A nanobody against a carrier domain-containing protein from Oscillospiraceae

A tryptophan on one of the target's helices was the most distinctive residue of the site, set among methionine, leucine and isoleucine side chains and bordered by loops. The target was a carrier domain-containing protein from Oscillospiraceae, possibly a single domain of it, and the binder was a 125-residue nanobody. All structures and changes in binding described here were computed, and none was checked by measurement.

Target sequence: MIFKINYEKVIINTLKEIASDKNINKDTIILKDIYIDSMGWLQFLIKLEKKLKCTFEPDFLAKGKYETVEDLINGIKNYVNSK

Starting nanobody: QVQLVESGGGSVQAGGSLRLSCAASGRTISNYLMAWFRQAPGKERENVAVISEKGGSTYYAESVKGRFTISRDNAKNTVYLQMNSLKPEDTAVYYCAAFRFPYGLGRGLGVDSYWGQGTQVTVSS

The two are predicted to dock like this:
Amino acid sequence: MIFKINYEKVIINTLKEIASDKNINKDTIILKDIYIDSMGWLQFLIKLEKKLKCTFEPDFLAKGKYETVEDLINGIKNYVNSK
Amino acid sequence: QVQLVESGGGSVQAGGSLRLSCAASGRTISNYLMAWFRQAPGKERENVAVISEKGGSTYYAESVKGRFTISRDNAKNTVYLQMNSLKPEDTAVYYCAAFRFPYGLGRGLGVDSYWGQGTQVTVSS
Repeated sequence: MIFKINYEKVIINTLKEIASDKNINKDTIILKDIYIDSMGWLQFLIKLEKKLKCTFEPDFLAKGKYETVEDLINGIKNYVNSK
Repeated sequence: QVQLVESGGGSVQAGGSLRLSCAASGRTISNYLMAWFRQAPGKERENVAVISEKGGSTYYAESVKGRFTISRDNAKNTVYLQMNSLKPEDTAVYYCAAFRFPYGLGRGLGVDSYWGQGTQVTVSS
């Protein structure tokens, strides 16, 4: 049996943990509907590094433009798969 | 452009103390979330401590809570890590990092981040 990472589930669950918001889904608009401060966004990256066993380069998120959670999921998935 | 230079590393016996400094240049760090990370040989890099832009909020890894204190002096453009009650397992290269997460409609989630070269901390028993 081959196991694949469910990026949508991992990323959404991590966002829910950081934001304490169970209503987050892939259509959620990040800067409008999610209230995470800078500390929270750093903790999001740190948690993702552990869950995905990947080190994010310093400019990873700076190069992307992510409006929805789905945009963020795709950006992270593309980044991890390019490694 | 922000350049970060760590200093204050060295060798110390277990139970001792060291104070790391991270001097920033190029831009003021007052709008940057500042953090210390460490990496021991053969291990993944881990976050040690984080301090908010204004200094009002801090975070510590469980392994260092109560022993390490992060602080910042925005007037000197410098961040510190006071390390007390040091243990051999604290041996690592320590890195200073700066993160800026944009706020505002239409900018999306981007991060502006910078990392120092690291300073070695060695704790012997």

Residues were numbered sequentially along each chain, without an antibody numbering scheme. At the start, the nanobody's CDR3 lay against the target's W41, L42, L45 and L61, while CDR1 and CDR2 covered S38 and M39. Each variant was compared with the parent sequence, meaning the best design up to that point.

The first variant combined L33->V in CDR1 with I51->P in CDR2, and its predicted affinity was lower. L33 had rested on the target's S38, M39 and L42, whereas I51 only grazed M39. The variant could not be placed reliably on the target. Valine's shorter reach or proline's constraint on the backbone could each have been responsible.

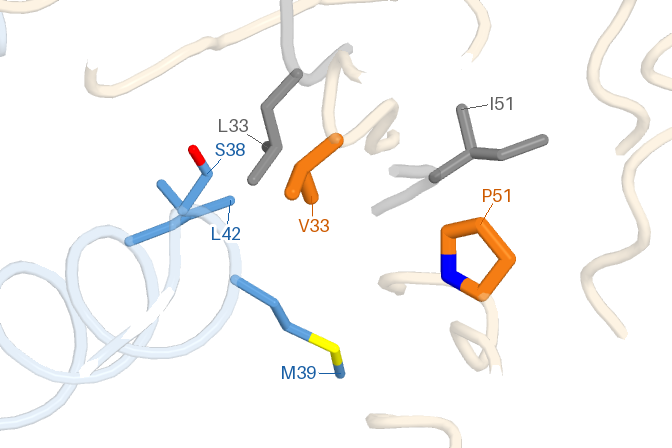
L33->V and I51->P beside the target's S38, M39 and L42, with old side chains in gray, new ones in orange and target residues in blue. Here and below, any dashes link polar atoms that lie close in one sampled model; the discussion ignores those that don't recur across predictions.

With Y103->F in CDR3, the modelled interface was essentially unchanged. The tyrosine had formed a hydrogen bond to the backbone of target S38, while phenylalanine lay against the target's L31 and W41. Nonpolar packing apparently compensated for the lost bond. The swap was not kept.

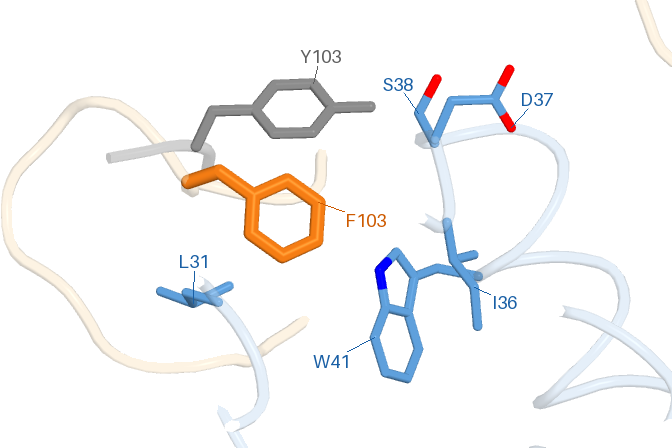
Y103->F among the target's L31, S38 and W41.

Y59->N in CDR2, together with P102->W, L109->W and G110->L in CDR3, left predicted affinity about level. N59 gave up the tyrosine's packing on target Q43. W109 kept the leucine's contacts with the target's W41, L61 and L72 and added I30, but lacked its backbone hydrogen bond to Y66. W102 and L110 hardly reached the target. Gains and losses may have cancelled, and the parent sequence stayed.

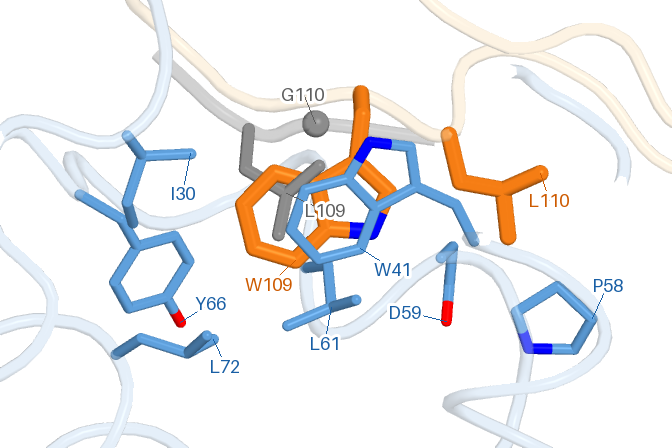
L109->W and G110->L near the target's I30, W41, L61 and L72.

A variant carrying F99->T, F101->Y, Y103->L and G110->S, all in CDR3, was far less likely to bind, by the model. F99 had covered target L42, F101 had spanned S38, W41, L42 and L45, and Y103 had bonded to S38. No dependable pose emerged. Removing aromatic rings and bringing hydroxyls to a largely nonpolar surface was a plausible cause, though no one swap could be blamed.

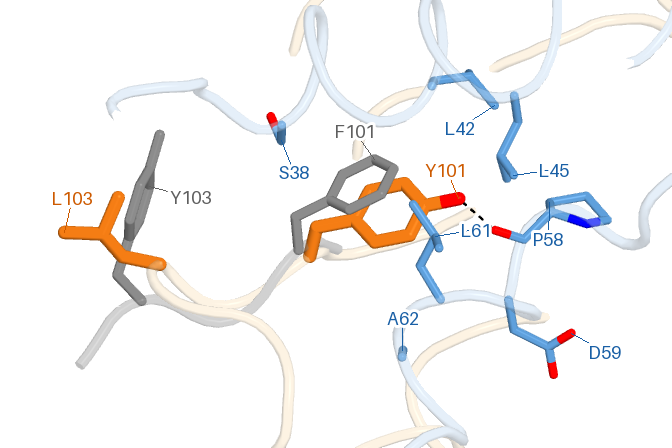
F101->Y and Y103->L with the target's S38, L42 and L45.

When E53->Y in CDR2 was joined by Y103->L, R107->G and S113->L in CDR3, the modelled interface deteriorated. E53 and Y103 had made hydrogen bonds to target S38, and S113 to the backbone of target P58, while R107 only brushed K65. Leucine side chains cannot form such bonds, which may have mattered, but the pose was too uncertain to show new contacts.

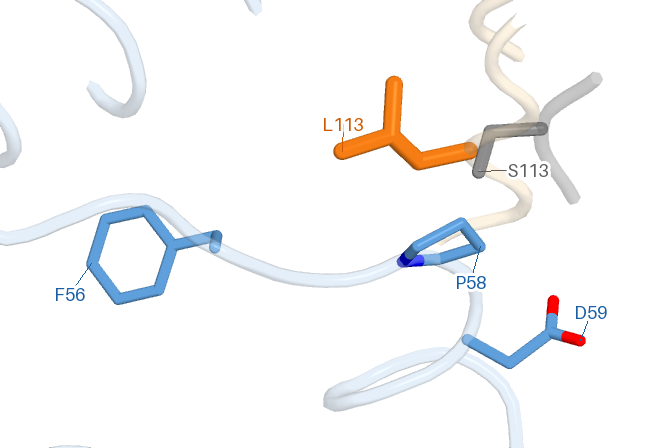
S113->L beside the target's F56, P58 and D59.

Pairing Y103->F with G104->S in CDR3 made no appreciable difference to predicted affinity. F103 again exchanged the bond to target S38 for packing on L31 and W41, and position 104 had no stable contact as either glycine or serine. The serine seemed merely tolerated, and neither swap was retained.

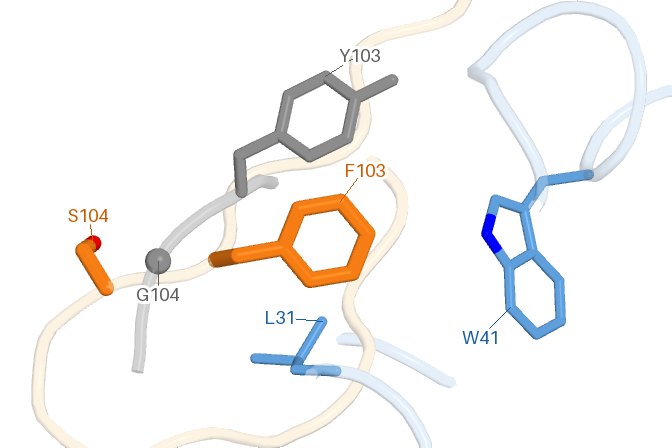
Y103->F and G104->S near the target's L31 and W41, with the old binder laid onto the new pose.

After R107->K in CDR3, the nanobody was about as likely to bind, by the model. Arginine had skimmed the target's K65, and lysine skimmed L31 and Y66. Conserving the charge at so peripheral a position presumably changed little, and arginine remained.

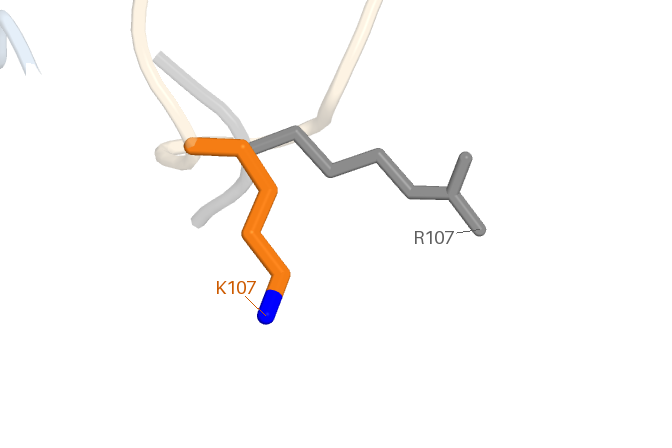
R107->K, with no target residue close enough to be drawn.

L33->F in CDR1 and Y59->H in CDR2 together gave a much lower predicted affinity. The leucine's contacts with the target's S38, M39 and L42 and the tyrosine's with Q43 gave way to an uncertain pose. A rigid ring may have been too bulky at position 33. Both smaller and larger residues there had now accompanied losses, although always with a second swap.

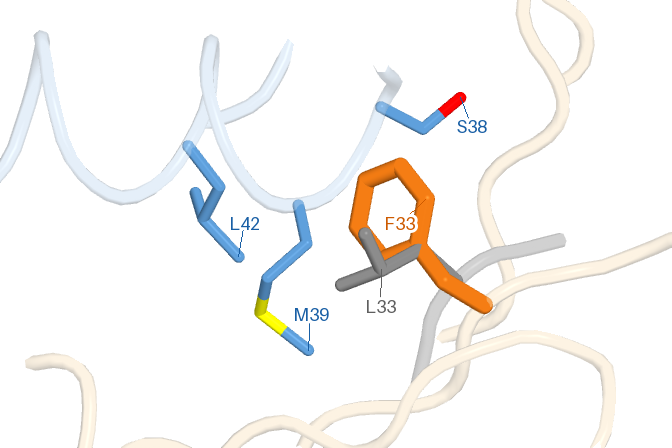
L33->F against the target's S38, M39 and L42.

For Y59->K in CDR2 with L105->R in CDR3, predicted affinity was higher. Lysine lay along target Q43 as tyrosine had, something its long hydrocarbon stem allows. Neither residue at 105 held a steady contact, so the contacts did not explain the gain. Both swaps entered the parent sequence.

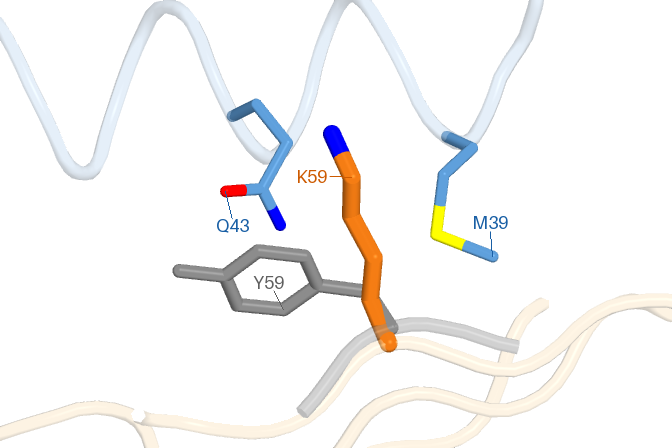
Y59->K beside the target's M39 and Q43.

Introducing S52->F and S57->E into CDR2 made the modelled interface deteriorate sharply. Both serines had sat at the fringe of target M39, and no credible pose was found without them. There may have been too little room for a ring, or a penalty for placing a charge beside methionine.

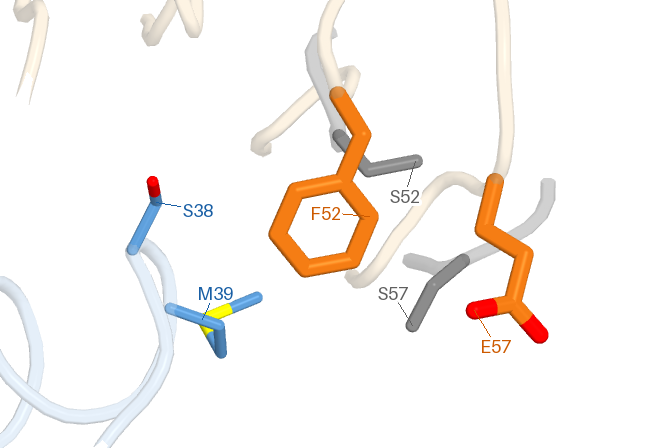
S52->F and S57->E near the target's S38 and M39.

The single CDR3 swap V111->L improved the modelled interface. Both side chains packed against target L61, and leucine's extra carbon probably filled that nonpolar space more completely. The gain came despite the loss of a salt bridge between framework R45 and target E49. L111 was carried forward.

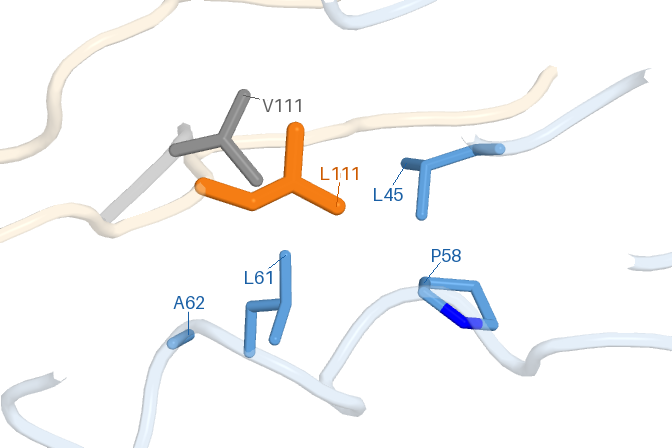
V111->L among the target's L45, P58, L61 and A62.

F101->V in CDR3 lowered predicted affinity. Valine still touched the target's S38 and W41 but no longer reached L42 or L45. The nanobody's L109 gained contact with target L61 while losing its backbone bond to Y66, and framework W115 left target P58. In this parent sequence, the smaller side chain seemed to leave the helix poorly covered, and phenylalanine stayed.

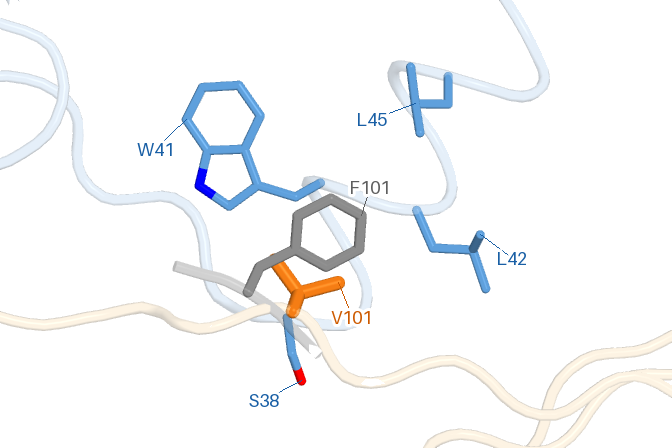
F101->V facing the target's S38, W41, L42 and L45.

With V50->Y in CDR2, the design was much less likely to bind, by the model. Tyrosine kept valine's contacts with the target's M39 and L42 and added packing and a hydrogen bond to Q43. The nanobody's S57 also met M39, and its R45 salt bridge returned, but its F101 lost contact with target L42. The ring may have crowded the central packing, at a cost that the added contacts did not repay.

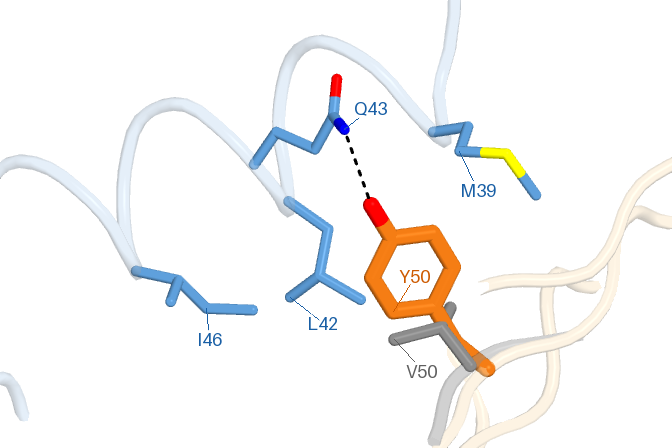
V50->Y against the target's M39, L42, Q43 and I46.

Two CDR3 swaps, G104->S and G106->S, raised predicted affinity greatly. Neither glycine had held a steady contact, S104 made none, and S106 only grazed target K65. Elsewhere, the nanobody's Y103 gained packing on target L31, framework F37 met I46, and framework R45 again paired with E49. Serine is less flexible than glycine and may have steadied the loop. The earlier neutral variant containing G104->S pointed toward position 106, but that swap was never tested alone. Both serines joined the parent sequence.

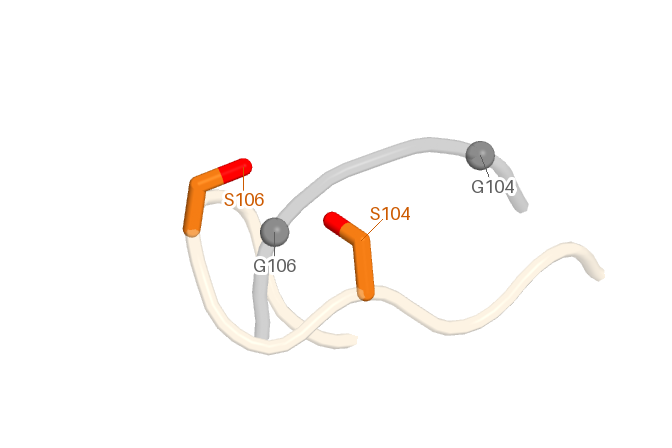
G104->S and G106->S, with no target residue near enough to be drawn.

G56->D in CDR2 was then combined with F101->V, P102->D and Y103->F in CDR3, and the modelled interface improved. Y103, by now resting on the target's I30 and L31 and hydrogen-bonded to W41, gave way to a phenylalanine packed against I30, L31, W41 and Y66. V101 held target W41 and L42 but gave up S38 and L45. Positions 56 and 102 had no steady contact before or after.

Around these swaps, the nanobody's R105 gained packing on target L31 and a backbone bond to Y66, while its R107 lost backbone bonds to A62 and Y66. A salt bridge from framework E44 to target K53 replaced the one from R45. Since F101->V alone had been unfavorable and Y103->F neutral, their effects probably depended on the surrounding loop, or the aspartates contributed indirectly. All four swaps were kept.

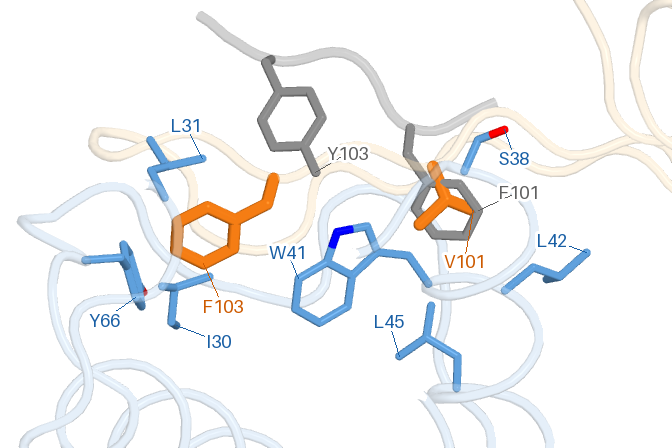
Y103->F and F101->V among the target's I30, L31, W41, L42 and Y66, with the old binder laid onto the new pose.

Predicted affinity fell steeply with F103->M and S104->L in CDR3. Methionine retained only target W41, losing I30, L31 and Y66, and L104 brushed L31 where serine had brushed Y66. The nanobody's V101 lost target L42, its R105 lost L31, and the E44 salt bridge disappeared. A flexible chain probably could not replace the broad ring, though the leucine may also have disturbed the loop.

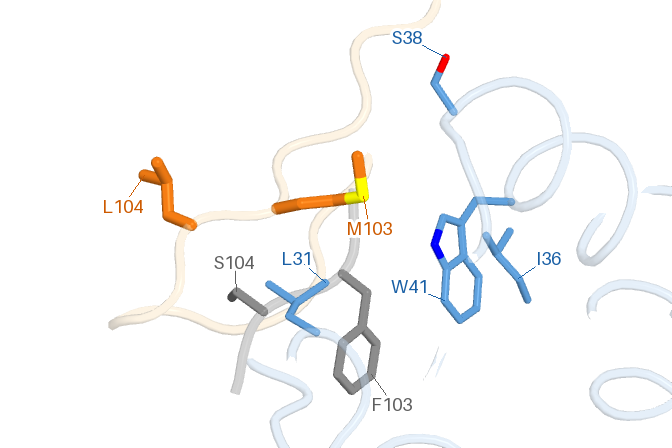
F103->M and S104->L near the target's L31, I36, S38 and W41, with the old binder laid onto the new pose.

The best design overall therefore carried G56->D, Y59->K, F101->V, P102->D, Y103->F, G104->S, L105->R, G106->S and V111->L. Its interface was modelled with confidence, and its predicted affinity was far higher than at the start.

Final nanobody: QVQLVESGGGSVQAGGSLRLSCAASGRTISNYLMAWFRQAPGKERENVAVISEKGDSTKYAESVKGRFTISRDNAKNTVYLQMNSLKPEDTAVYYCAAFRVDFSRSRGLGLDSYWGQGTQVTVSS

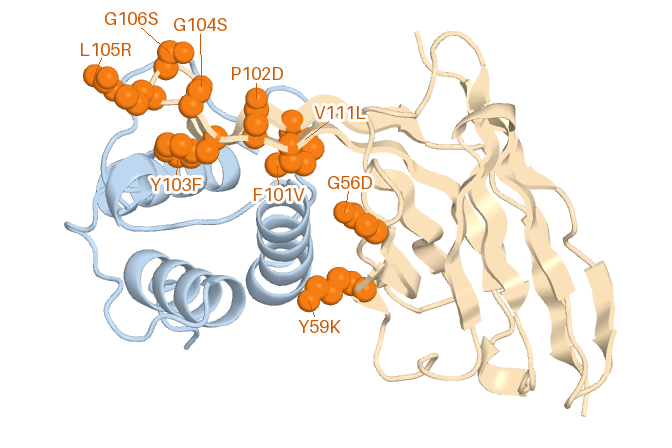
The whole final complex, with the target in pale blue, the binder in pale orange and side chains that differ from the start as orange spheres.

The predictions favored a nonpolar core around the target's W41 and L42. In the final model, the nanobody's V101, F103 and L109 surrounded W41, while L33, V50, F99 and V101 covered L42. An aromatic ring suited position 103, facing the target's I30, L31 and Y66, and leucine suited 111, facing L45, F56, P58 and F60. Polar contacts lined the rim: the nanobody's E53 bonded to target S38, its E44, R105 and R107 paired with target K53, E67 and D59 respectively, and its CDR3 backbone bonded to the target's D59, G64 and Y66.

The predictions also favored lysine at 59 with arginine at 105, and serines at 104 and 106, each supported as a pair. They argued against a large ring at 50 and, less directly, against bulk at 33, 52 or 57, all near the target's M39. Replacing the ring at 103 with an aliphatic chain always accompanied a predicted loss, and valine at 101 was favored only alongside other changes to the loop.